Side-chain recognition between a minibinder and a bacterial SnoaL-like protein

The target is a SnoaL-like domain-containing protein from bacteria. The site considered here is assembled from helices, strands and loops, and it presents a mixture of aromatic, aliphatic, polar and charged side chains. Its partner is a helical minibinder of 86 residues.

Target sequence: MTVKLLLSRAVLAFAAAACLSAHAQVPVAEEPNHDKLLWSHNPILAHNKRLVYDFWREVFESGQVELADRYMKEDYIQHNPLVATGREPFKQFLAQVTPRSPIQPRVKAPLVRILAEGDMVTMVFARRLPDPRNPGQTYTTTWFDMFRIQDGQIAEHWDAATRN

Starting binder sequence: SSSVNDTPEDLEAALAKLERELRLYFPGITDEQLDYIMRAAREDPEFAQFALGVIEANAKLNDPDGDIDKFYRMLARVARQLARRR

Folding the sequences together gives this model.
């Protein structure tokens, strides 16, 4: 292989690496210390964070559908366009999608933040998706679930789901 | 949902999204499995909405490998249940 050919391969390799680096993502990273996420100087906000965290762990992740009666108001308002409003419709949906399993000591989903203000709590998750630009590889993004608390129960929910 | 109007354009967009997300989240899905799900979703808008919701819930449950056969069997069961109610 001539020197000219070797230099041409090096230039092509450099250009390809530079192109991939230009599109490299700073990953969304989960926070492994959940005690840090649940903390607040305001005990009402800390309580609200724990309520939503325990709902996620016990009801949503573990499929303990009957516990929804503890955590959610009957007239629970759902803004996700794929899930009907009401505690009972939520329970029916969950029963179809989440098999019952033992309640785990912590939320399994990759939490990034838990934010609370007023009567609102937002859980922020890392989400790992297949990268269509690089088959066999993944990239990270974020997902948000926001809840309104009323009378010590979840009254309303928002997320970023779309129909299209 | 009382806040959203369903139109023929909305159904076609939902079906396109469903196919994209099934292929993205379950790259091992067979053509036969995909065809069954997509046909059921086209024939039943309630199933289409349920299937999209299941994919979103599955992503939130941090199941990175997603057992496509379990997922498919669950969707097929629900499609049959909804068809019997029609």
């Amino acid at each position: 292989m001539t020197v000219k050919l070797l230099l041409s391969r090096a230039v092509l390799a450099f250009a390809a690496a530079a192109c991939l680096s230009a599109h490299a993502q700073v990953p969304v990273a989960e926070e492994p210390n959940h005690d840090k996420l649940l903390w607040s100087h305001n005990p009402i906000l800390a309580h609200n964070k724990r309520l939503v965290y325990d709902f996620w762990r016990e009801v949503f992740e573990s499929g303990q559908v009957e516990l929804a009666d503890r955590y959610m108001k009957e007239d629970y308002i759902q803004h996700n366009p794929l899930v009907a409003t009401g505690r009972e419709p939520f329970k029916q949906f969950l029963a179809q999608v989440t098999p019952r399993s033992p309640i785990q000591p912590r939320v399994k989903a990759p939490l990034v933040r838990i934010l609370a203000e007023g009567d609102m709590v937002t859980m922020v998750f890392a989400r790992r998706l297949p990268d269509p630009r690089n088959p066999g590889q993944t990239y990270t993004t974020t997902w948000f679930d926001m809840f309104r608390i009323q009378d010590g129960q979840i009254a309303e929910h928002w997320d970023a789901a779309t129909r299209n | 949902s009382s806040s959203v109007n369903d139109t023929p354009e909305d159904l076609e967009a939902a079906l396109a999204k469903l196919e994209r997300e099934l292929r993205l989240y379950f790259p091992g899905i067979t053509d036969e499995q995909l065809d069954y799900i997509m046909r059921a979703a086209r024939e039943d808008p309630e199933f289409a909405q349920f299937a999209l919701g299941v994919i979103e819930a599955n992503a939130k449950l941090n199941d990175p490998d997603g057992d496509i056969d379990k997922f498919y069997r669950m969707l097929a069961r629900v499609a049959r249940q909804l068809a019997r109610r029609r």

Every structure and binding outcome described here comes from computational prediction, and none has been measured. Each candidate is made from the running best and compared with it. At first the running best is the starting design, which cannot be placed on the target with confidence.

Once Gln49Asp + Arg77Asn is in the binder sequence, affinity is predicted to be lower. The first mutation puts an acid on helix 3 and the second takes a positive charge off helix 4, so the binder becomes more negative. Neither design has a reliable position on the target, so contacts cannot explain the decline or assign it to either mutation. The starting design stays.

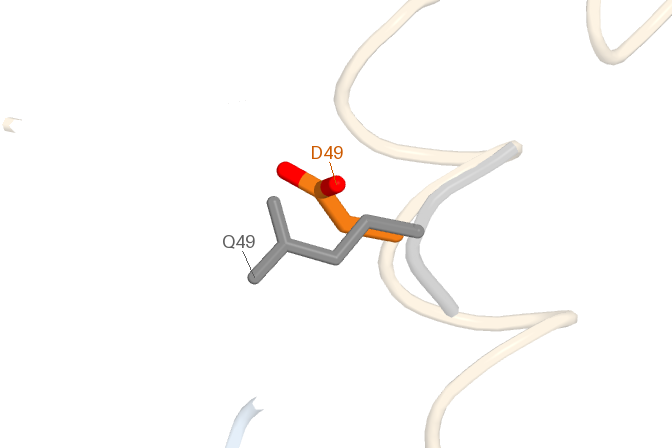
The binder's Gln49Asp, with the old binder laid onto the new pose, has its old side chain in gray and its new one in orange, while target residues, blue in close-ups, are too distant to be drawn. Each close-up shows one of several predicted models, with close polar atoms joined by dashes; the text goes by what most predictions agree on, which may be fewer bonds.

Against the running best, Lys17Thr is expected to lose on binding. A long, positively charged side chain on binder helix 1 gives way to a short, branched one that has less reach and is generally less suited to a helix. Either property could matter, but the complex is uncertain both before and after the mutation. The lysine is retained.

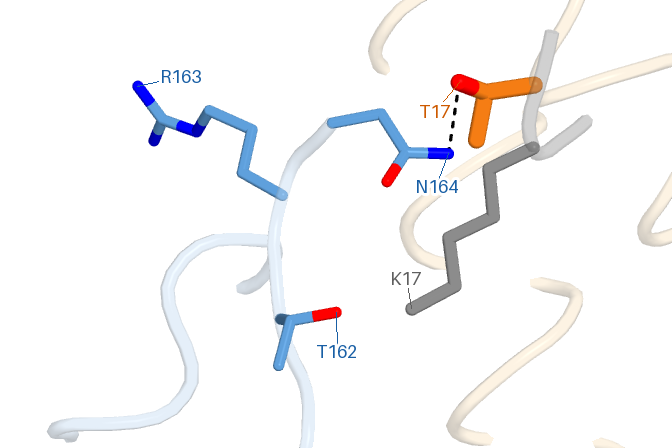
The binder's Lys17Thr is shown with target Thr162, Arg163 and Asn164.

The predicted effect of Arg20Lys + Gln49Arg on binding is detrimental. The mutation on helix 1 exchanges one basic side chain for another, while that on helix 3 adds a positive charge. The binder still has no well-defined placement, which leaves the loss without a structural explanation. Neither mutation is kept.

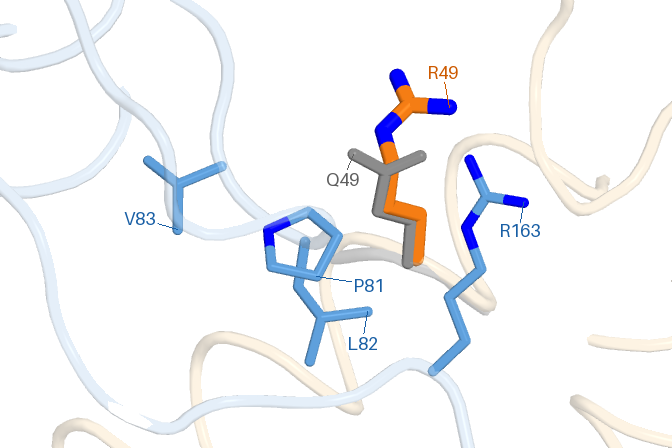
The binder's Gln49Arg is shown with target Pro81, Leu82, Val83 and Arg163.

With Asp10Glu + Ala59Leu in the sequence, computed affinity is far higher. The binder now takes up a well-defined position. Its Glu10, on helix 1, just reaches target Asn164, and its Leu59, on helix 3, grazes target Arg127 and Leu129. Glutamate carries the same charge as aspartate on a longer arm, and leucine offers more nonpolar surface than alanine to a neighboring leucine and the hydrocarbon part of an arginine. Such light contacts hardly account for so large a gain, however, and neither mutation is tested alone. Both are carried forward in the new running best.

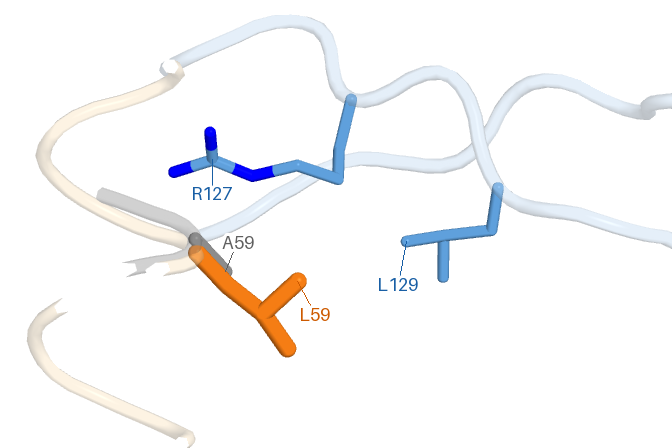
The binder's Ala59Leu is shown with target Arg127 and Leu129.

Set against that design, Leu61Glu is predicted to lose heavily on binding. Binder Leu61, on helix 3, rests against target Phe60 and Glu61, and with glutamate in its place the complex can no longer be modelled reliably. A plausible reason is that a carboxylate is costly to remove from water beside an aromatic ring and is also repelled by the target's own glutamate. Leucine stays.

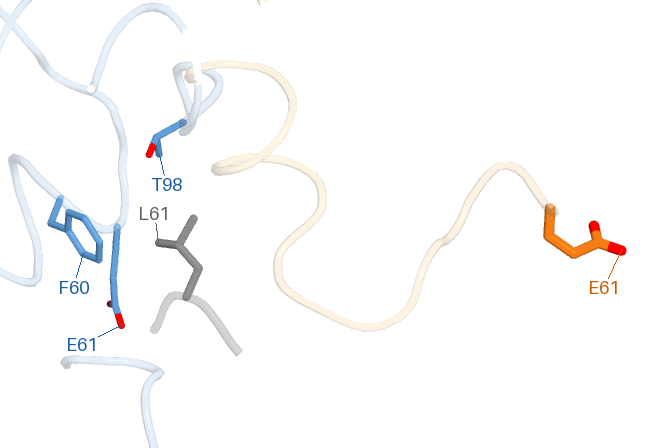
The binder's Leu61Glu is shown with target Phe60, Glu61 and Thr98, the candidate being laid onto the earlier design's pose.

The modelled effect of Ala13Arg + Ala57Phe on binding is unfavorable. On binder helix 1, residue 13 lies against target Asn164 as either alanine or arginine. On helix 3, Ala57 contacts target Phe93, whereas phenylalanine also reaches target Phe60, Leu94, Val97 and Thr98. Binder Phe50 and Met74 gain packing against target Val97 as well.

The added packing comes with costs: binder Arg77 loses its hydrogen bond to target Gln96, and binder Lys60 comes close to the like charge of target Arg127. The large ring may shift the way the helices sit, although the arginine could share responsibility. A design can evidently touch more of the target and still fare worse, and the pair is dropped.

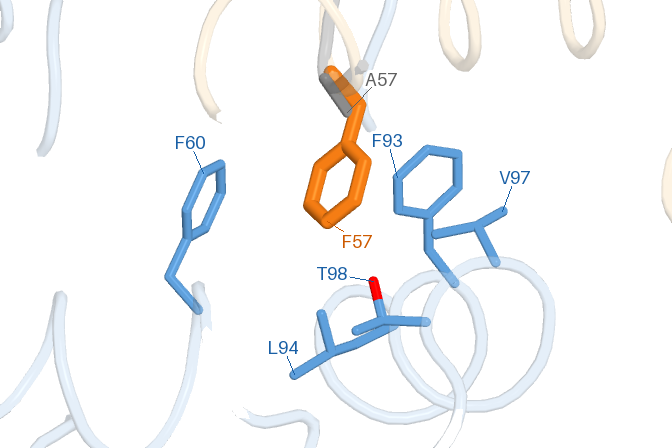
The binder's Ala57Phe is shown with target Phe60, Phe93, Leu94, Val97 and Thr98.

Once Lys17Tyr is in place, affinity is expected to be much lower. In the running best, Lys17 on binder helix 1 hydrogen bonds to target Thr162, including its backbone, and lies along target Asn164. With tyrosine, the binder has no dependable placement. A flexible side chain tipped with an ammonium group seems suited to the oxygen atoms of this loop in a way that a rigid ring is not. The earlier loss with threonine is consistent with that reading, and lysine remains.

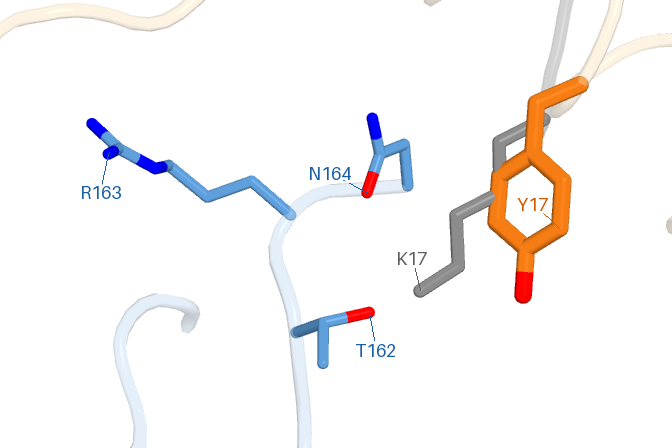
The binder's Lys17Tyr is shown with target Thr162, Arg163 and Asn164.

Against the running best, Gln49Tyr is predicted to roughly tie on binding. Glutamine at this position on binder helix 3 packs against target Leu82. Tyrosine keeps that contact and adds one with target Arg163. There appears to be room for a ring here but little reward for it, so the running best keeps its glutamine.

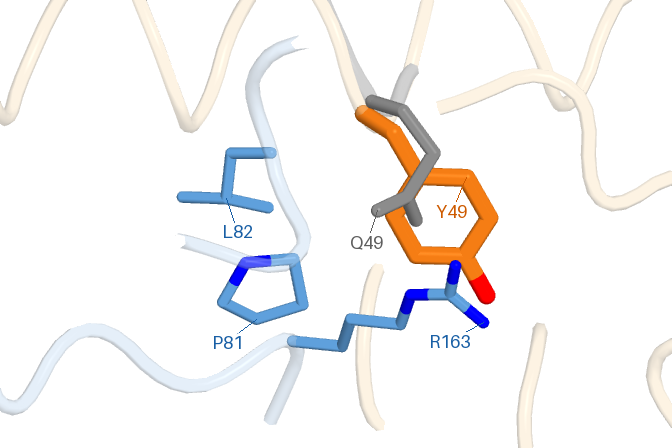
The binder's Gln49Tyr is shown with target Pro81, Leu82 and Arg163.

The computed effect of Asp63Gly on binding is favorable. Binder Asp63, in the loop after helix 3, makes no lasting contact with the target, and glycine only brushes target Arg128. The larger changes are among its neighbors. Binder Leu59 now packs against target Leu129, binder Leu61 against target Thr98 and binder Pro64 against target Arg128, while binder Asn62 gives up its contact with target Pro110. Glycine allows backbone angles that other residues resist, which may let the loop and the end of the helix settle closer to the site. Asp63Gly joins the running best.

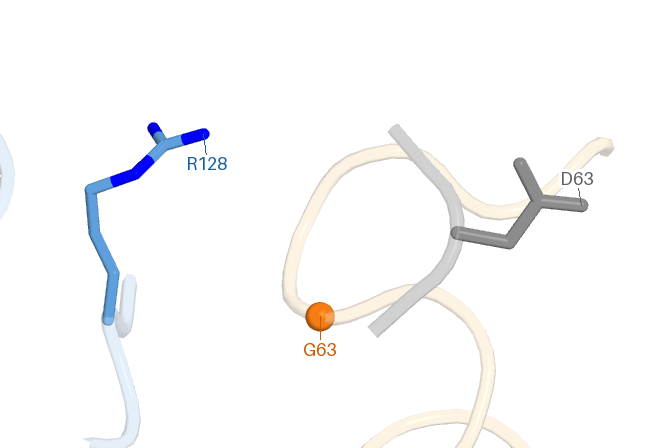
The binder's Asp63Gly is shown with target Arg128, the old binder being laid onto the new pose.

With Glu56Met in the sequence, predicted affinity is lower. Glu56, on binder helix 3, forms a salt bridge with target Arg127 and lies against target Trp143. Methionine, which has no charge to offer the arginine, contacts target Asn80 instead. Losses also spread across the interface: the salt bridge from binder Asp6 to target Arg163 disappears, as does the packing of binder Tyr25 on target Leu129 and of binder Val54 on target Phe93. The glutamate's charge pair probably helps hold the binder in register, and glutamate is retained.

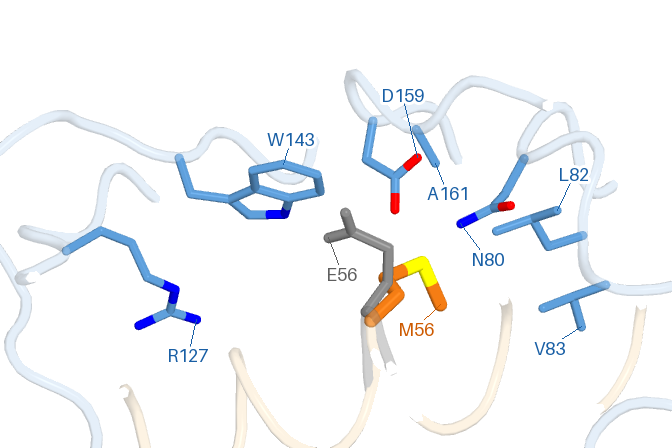
The binder's Glu56Met is shown among target residues that include Asn80, Arg127 and Trp143.

Compared with the running best, Leu52Ile + Leu61Lys is expected to lose on binding by a wide margin. Both mutations are on binder helix 3. Residue 52 meets target Leu82 as either isomer, and Lys61 keeps the contacts with target Phe60 and Glu61 while replacing the packing on target Thr98 with a hydrogen bond. Farther away, binder Asp6 loses its salt bridge to target Arg163, binder Glu56 its contact with target Trp143, and binder Arg77 its hydrogen bond to target Gln96. A charge in a largely nonpolar contact may be the cause, but isoleucine's branching near the backbone could also disturb the fit. Both leucines stay.

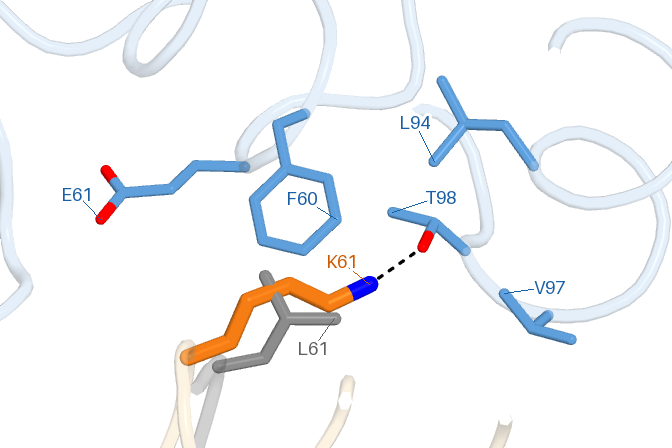
The binder's Leu61Lys is shown with target Phe60, Glu61, Leu94, Val97 and Thr98.

The effect of Leu61Arg on binding is predicted to be detrimental. Arginine still lies against target Phe60 and Thr98, and it hydrogen bonds to that threonine and to the backbone of target Val97, but the contact with target Glu61 is gone. Binder Leu59 also loses its packing on target Leu129, and binder Arg77 its bond to target Gln96. Since both an acid and a base fare worse as single replacements at binder position 61, the likely requirement is a nonpolar side chain, for which new hydrogen bonds are a poor substitute. The running best is unchanged.

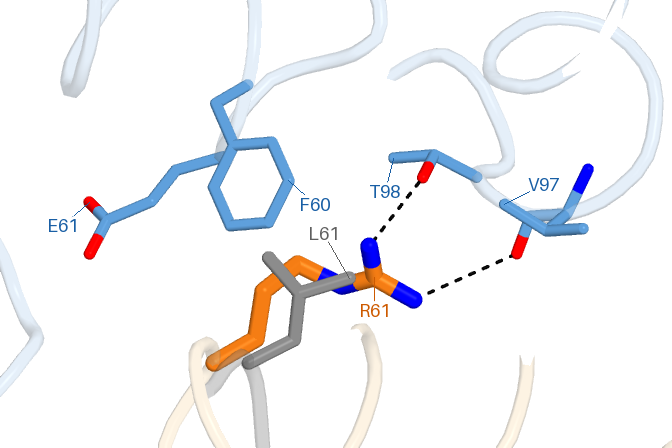
The binder's Leu61Arg is shown with target Phe60, Glu61, Val97 and Thr98.

Once Val54Ala is in the sequence, modelled affinity is higher. Valine at this position on binder helix 3 packs against target Phe93 and Val97, whereas alanine only skims them. One turn along the helix, however, binder Ala57 gains a contact with target Val97. The smaller side chain may allow the binder and target helices to fit more closely, and alanine also favors helical structure more than valine does. Val54Ala is carried forward.

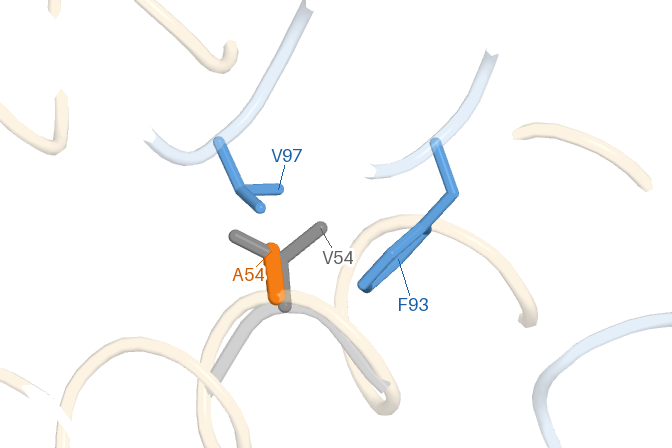
The binder's Val54Ala is shown with target Phe93 and Val97.

Against this running best, Met74Ser comes out about even in predicted binding. Met74, on binder helix 4, makes only glancing contact with target Gln96 and Val97. Serine forms a hydrogen bond to the backbone of that glutamine, while binder Gln81 loses its own bond to the same residue. The gain and the loss may simply cancel, and methionine is kept.

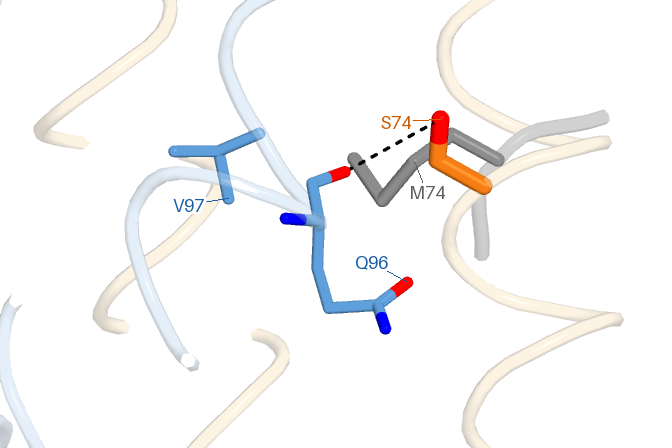
The binder's Met74Ser is shown with target Gln96 and Val97.

The computed effect of Pro64Asp on binding is essentially neutral. Pro64, in the binder loop after helix 3, rests against target Arg128, and aspartate forms a salt bridge with that arginine instead. Charged groups must give up some water to pair, and proline's restraint on the loop is lost, which may explain why the exchange brings no clear advantage. Proline stays.

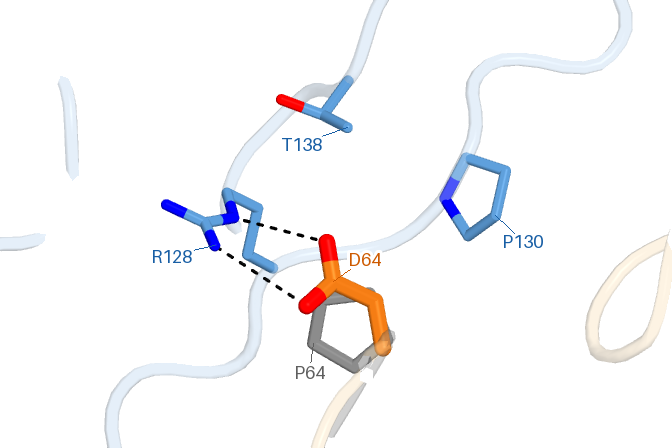
The binder's Pro64Asp is shown with target Arg128, Pro130 and Thr138.

The best design of the series carries Asp10Glu + Val54Ala + Ala59Leu + Asp63Gly. It is predicted to bind far better than the starting design, and its interface is modelled with confidence.

Final binder sequence: SSSVNDTPEELEAALAKLERELRLYFPGITDEQLDYIMRAAREDPEFAQFALGAIEANLKLNGPDGDIDKFYRMLARVARQLARRR

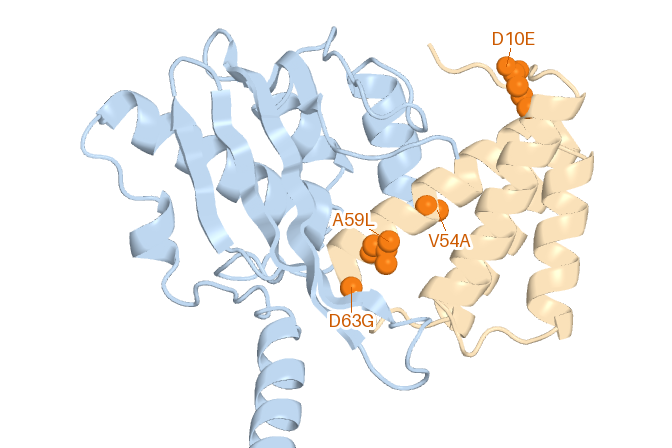
The whole final complex is shown with the target in pale blue, the binder in pale orange and the side chains that differ from the start as orange spheres.

For this target, the predictions favor an interface carried mainly by binder helix 3, with each side chain matched to its own patch. Nonpolar Leu61 suits target Phe60 and Thr98, and small alanines at binder positions 54 and 57 suit target Phe93 and Val97, with binder Phe50 packing alongside. Charges belong opposite the target's strands, where binder Glu56 pairs with target Arg127 and binder Lys60, which is never varied, pairs with target Asp145 and Asp159. Binder Leu59 covers target Arg127 and Leu129, although its benefit is seen only together with binder Glu10.

Around that helix, the predictions favor a long hydrogen bond donor, lysine, at binder position 17 to reach target Thr162, and glycine at binder position 63. The bond from binder Arg77 to target Gln96 seems worth preserving, since its loss accompanies several declines. Binder positions 49, 74 and 64 accept tyrosine, serine and aspartate, respectively, with little change. The models argue against a charge of either sign at binder position 61, a short or aromatic residue at 17, loss of the acid at 56 and, more tentatively, bulk on the face formed by 54 and 57.